# A nanobody against a Prevotellaceae DUF4248 protein

The target was a DUF4248 domain-containing protein from Prevotellaceae.

Target sequence: MELSNRMYSKTELGLLYFPEATSKATARRHLMDWVKRCNPLWDELKKQGYQVGCQYFSPRQVAIIFEYLGEPDD

Starting nanobody, numbered sequentially: QWQLVESGGGLVQAGGSLRLSCTASGFTIRTFSMGWYRQTAGNEREWVAFITLLGNTLYADSVKGRFTISRDNAKNTVYLQMNSLKPEDTAVYYCATYNAGRGQEPSWGQGTPVTVSS

Every structure and binding effect described here was predicted by computation rather than measured.

## Trial 1: A100I/G101V

In the binder's CDR3, A100 lay against target Y17, W34 and L69, and both A100 and G101 made backbone hydrogen bonds with L69. The double substitution was predicted to strengthen binding and became the working design. I100 kept alanine's contacts and added target F18, while V101 had no stable partner. The larger side chain probably filled a hydrophobic patch better, although neither substitution was tested alone.

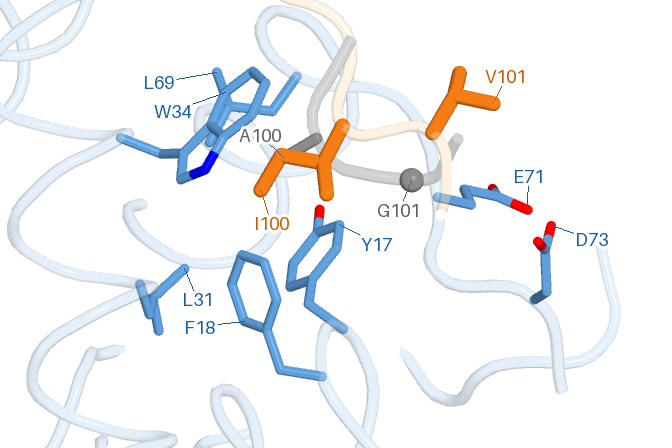
A100I/G101V, with old side chains gray, new ones orange and target residues blue, including Y17, F18, W34 and L69. In every panel, a dashed line is a polar contact in that particular model; the discussion ignores those that don't recur across predictions.

## Trial 2: I100Y

Tyrosine replaced binder I100, which touched target Y17, F18, W34 and L69. The score was essentially unchanged, and isoleucine stayed. Y100 kept the backbone bond to L69 and added a hydrogen bond to the Y17 backbone, but no longer packed against L69. Gain and loss may have cancelled.

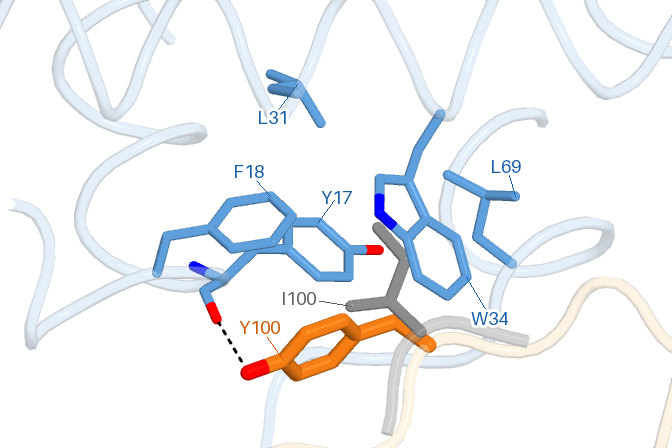
I100Y among target Y17, F18, L31, W34 and L69.

## Trial 3: T52D

T52, in the binder's CDR2, hydrogen-bonded to target E67 and rested against E67 and Y68. Aspartate was far inferior by the score and was discarded. No reliable pose emerged, so there were no contacts to examine, but a carboxylate beside E67 would plausibly be repelled.

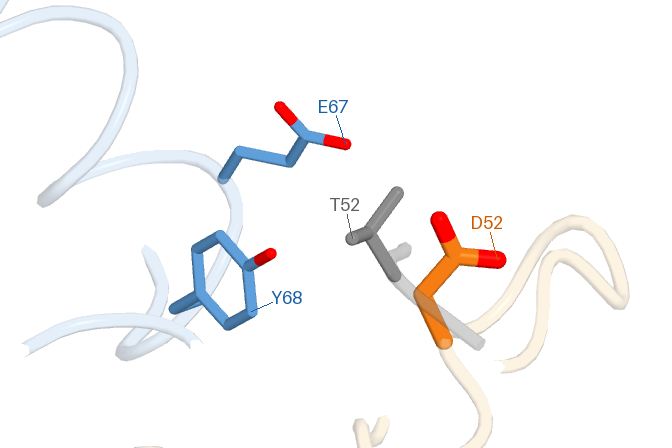
T52D beside target E67 and Y68.

## Trial 4: F50Y/P106A

Binder F50 in CDR2 contacted target C38, P40 and Y68, while P106 in CDR3 met target W34 and R37. Together the substitutions were predicted to weaken binding greatly, and neither was kept. The binder could not be placed with confidence. Burying a hydroxyl, removing proline's packing surface, or both could have been responsible.

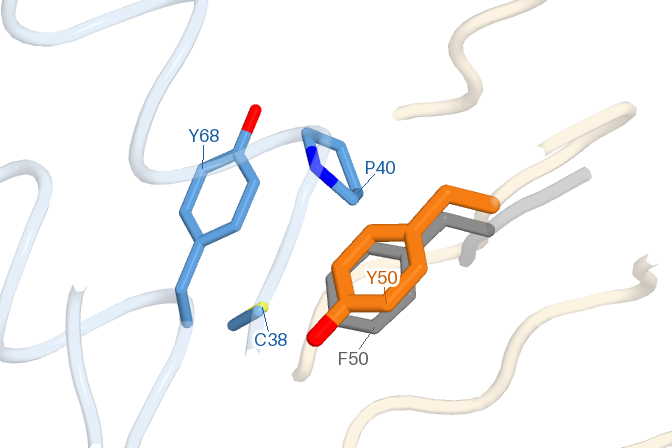
F50Y with target C38, P40 and Y68.

## Trial 5: R102I

R102 in CDR3 touched target P19 and hydrogen-bonded to the backbone of target D73. The isoleucine variant was superior by the score and became the working design. I102 itself made no lasting contact. Elsewhere, a few contacts disappeared and others formed, including hydrogen bonds from binder W47 to target D43 and between the backbones of binder L53 and target E67. The benefit may therefore have come from a shift in how the binder sat.

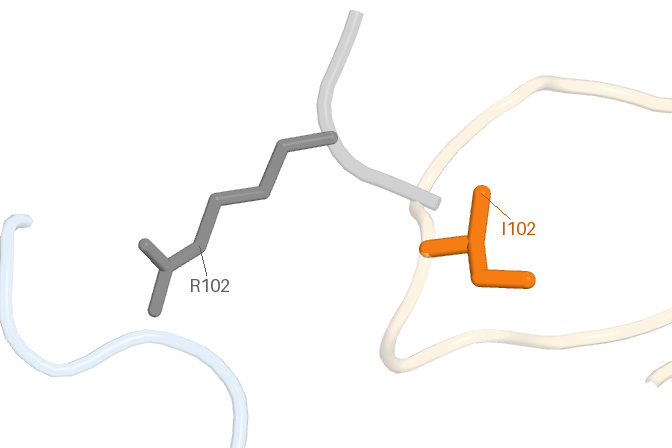
R102I, with the old binder superposed on the new pose and no target residue near enough to draw.

## Trial 6: N56K

N56 in CDR2 formed a hydrogen bond with target E67. Lysine weakened predicted binding sharply and was rejected. Despite its complementary charge, K56 only grazed target E67 and Y68, and the two hydrogen bonds gained in trial 5 were lost. Lysine was probably too long to reproduce the short amide's geometry.

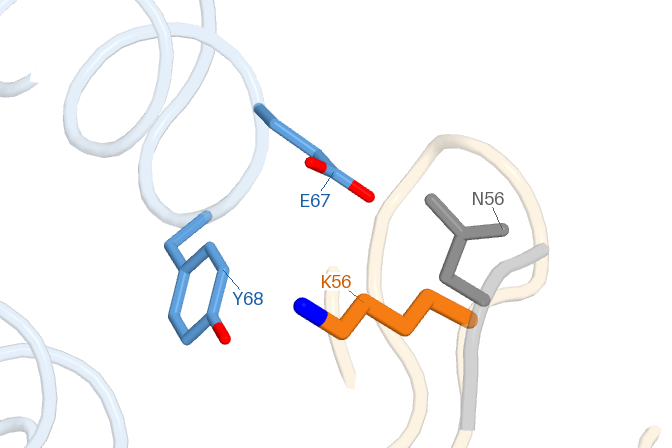
N56K near target E67 and Y68.

## Trial 7: Y98W/G103E

Within CDR3, Y98 leaned on target C38, and G103 scarcely reached target W34. By the score the pair was inferior, so the working design stood. W98 spread across target W34, R37 and C38, while E103 only brushed F18 and W34. A charge beside these aromatic rings or the bulk of the indole may have outweighed the added contacts.

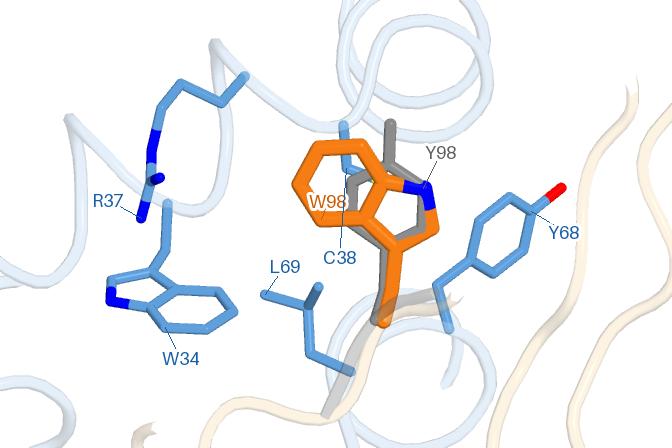
Y98W with target W34, R37, C38, Y68 and L69.

## Trial 8: L54S

Serine replaced L54, a CDR2 residue lying against target E67. A large weakening of binding was predicted, and leucine was retained. S54 hardly met E67, and neighbouring binder L53 lost both its packing and its backbone bond there. Leucine's bulk seemed to help seat the loop around the glutamate.

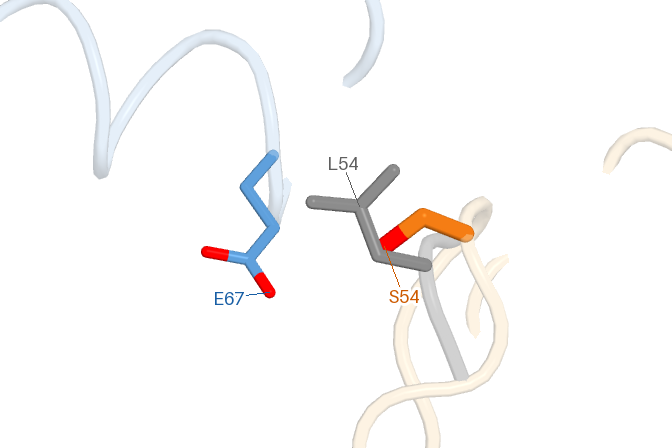
L54S beside target E67.

## Trial 9: Y98L

Binder Y98, in contact with target C38, was changed to leucine. This variant was far inferior by the score and was set aside. L98 made only glancing contact with target W34, C38, Y68 and L69, and binder F50 came away from Y68. Leucine probably lacked the reach and flat surface of the ring.

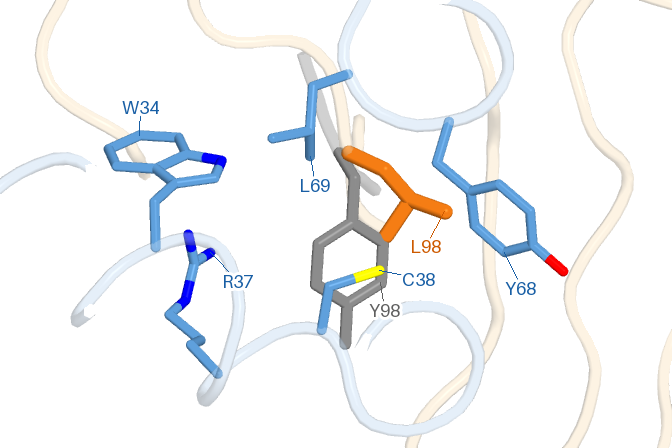
Y98L among target W34, R37, C38, Y68 and L69.

## Trial 10: L53P

L53 in CDR2 held target E67 through both packing and a backbone hydrogen bond. Proline was predicted to weaken binding severely and was not adopted. P53 kept only marginal contact with E67, and the bond vanished. Proline has no backbone NH to donate and restricts loop shape, either of which could explain the loss.

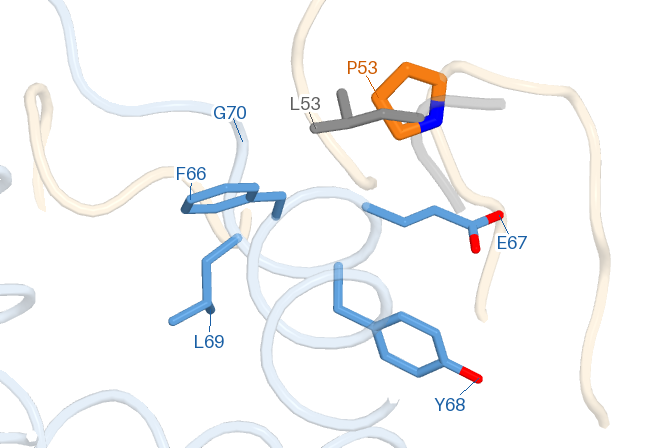
L53P alongside target residues F66 to G70.

## Trial 11: N56P

Proline was next placed at binder N56, a hydrogen-bond partner of target E67. The result was far inferior by the score, leaving asparagine in place. With no dependable pose, contacts offered no explanation. Losing the amide was a plausible cause, as with lysine, and proline may also have distorted CDR2.

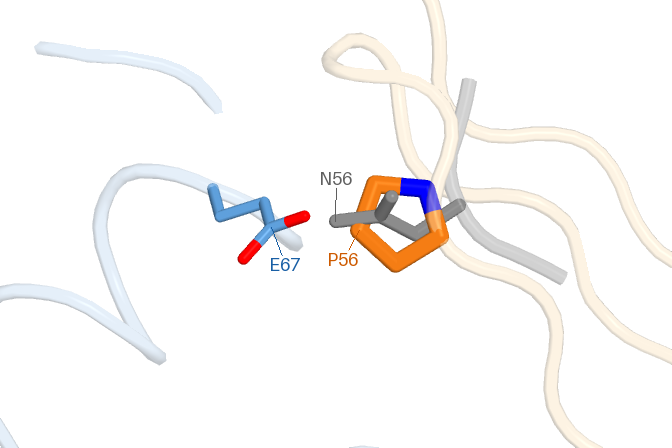
N56P near target E67.

## Trial 12: G103L

G103 in CDR3 had only slight contact with target W34. Leucine strengthened predicted binding and entered the working design. L103 settled against W34, and binder Y98 now reached that ring too. A nonpolar side chain apparently covered the indole in a way that neither glycine nor the earlier glutamate had.

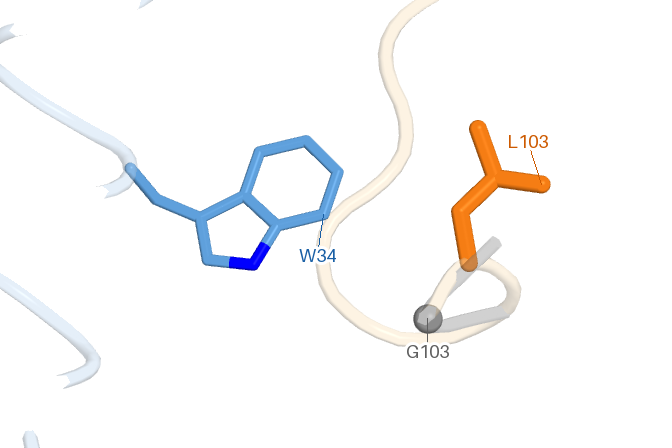
G103L beside target W34.

## Trial 13: L54S/N56T

Binder L54 and N56 both engaged target E67, by packing and by a hydrogen bond respectively. The double substitution proved far inferior by the score and was dropped. S54 and T56 each hydrogen-bonded to E67, but binder L53 stopped packing against it, as with L54S alone. This suggested that extra polar bonds could not replace the nonpolar cover, although N56T may have carried its own cost.

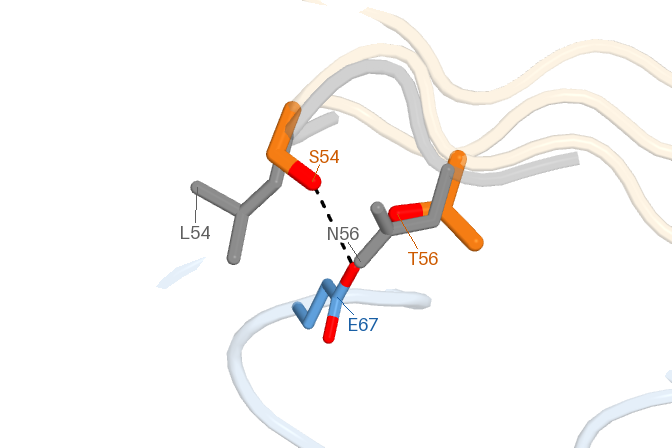
L54S/N56T around target E67.

## Trial 14: Q104R

Arginine replaced Q104, a CDR3 residue that merely skimmed target W34. Binding was predicted to weaken greatly, so glutamine remained. R104 made a hydrogen bond to W34 through its backbone, and binder V101 gained target E71 and P72, while binder I100 lost target L31. The loop may have shifted, but these contacts did not explain so large a penalty.

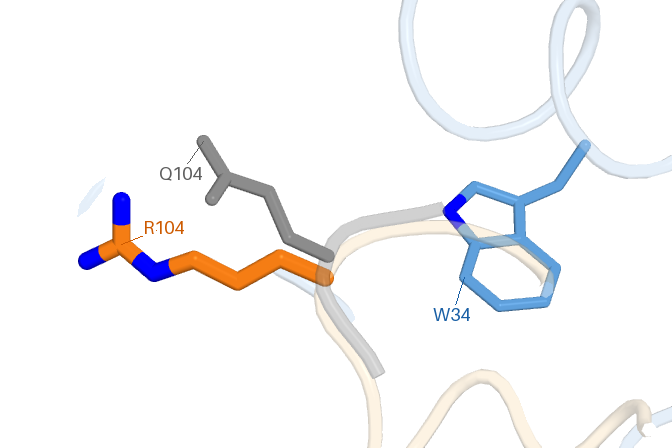
Q104R near target W34.

## Trial 15: L58F/Y98F

L58 in CDR2 touched target Y68, and Y98 in CDR3 touched target W34 and C38. With phenylalanine at both positions, the design was inferior by the score and was not carried forward. Both new rings kept the same partners, so the contacts revealed neither the cause nor which substitution mattered.

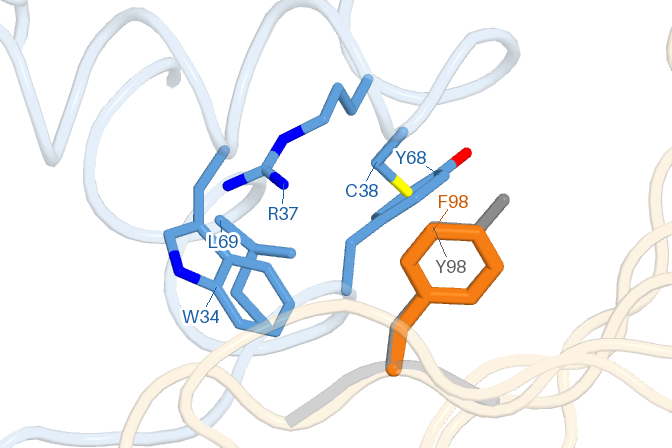
Y98F with target W34, R37, C38, Y68 and L69.

## Trial 16: I100L

Binder I100 now contacted target Y17, F18, L31, W34 and L69 and retained its backbone bond to L69. Its isomer leucine was predicted to weaken binding by a wide margin and was rejected. L100 kept the three aromatic partners but lost L31 and L69, including the backbone bond. Since alanine, isoleucine and tyrosine all preserved that bond, shape probably mattered more than size.

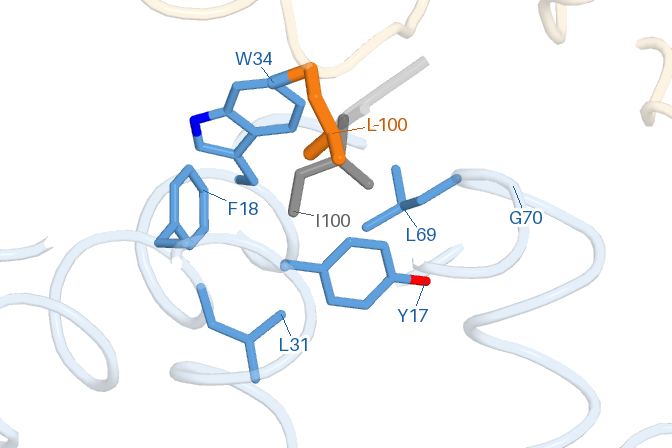
I100L among target Y17, F18, L31, W34, L69 and G70.

## The resulting design

The best design carried A100I/G101V/R102I/G103L. It was far superior to the starting nanobody by the score, and its interface was predicted with moderate confidence.

Final sequence: QWQLVESGGGLVQAGGSLRLSCTASGFTIRTFSMGWYRQTAGNEREWVAFITLLGNTLYADSVKGRFTISRDNAKNTVYLQMNSLKPEDTAVYYCATYNIVILQEPSWGQGTPVTVSS

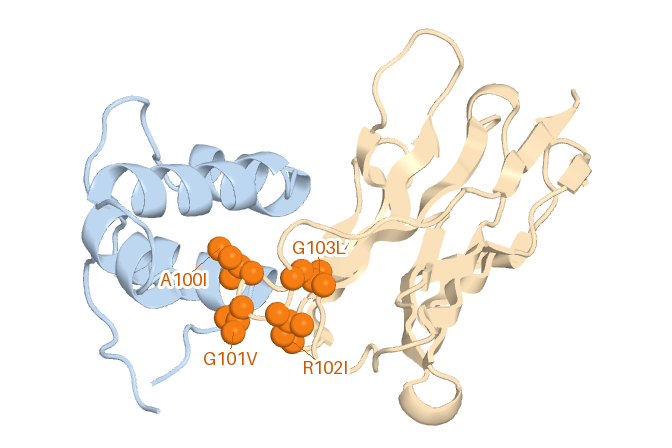
The final complex, with the target pale blue, the binder pale orange and the substituted side chains as orange spheres.

## What the predictions favored

Around target E67 and Y68, the predictions favored the original, uncharged CDR2: short polar T52 and N56 for hydrogen bonds, L53 and L54 for nonpolar cover, and an intact backbone bond at 53. Binder F50 and L58 lay against Y68. Further contacts, never varied, joined binder S33 to the target Y68 backbone, binder Y37 and W47 to target N39, W47 also to P40 and D43, and binder E105 to target R37 in a salt bridge.

The predicted gains all came from hydrophobic substitutions in CDR3, near the patch formed by target Y17, F18, L31, W34 and L69. The favored loop had tyrosine at 98, isoleucine at 100 (with tyrosine about equal), leucine at 103 and the original proline at 106. V101 arrived only alongside I100, and I102 seemed to help indirectly.

The predictions argued against charged residues at binder positions 52, 56 and 104, proline at 53 or 56, serine at 54, and leucine at 98 or 100. They favored close nonpolar fit with the backbone bonds to target E67 and L69 preserved, whereas an added hydrogen bond or a complementary charge was no assurance of improvement.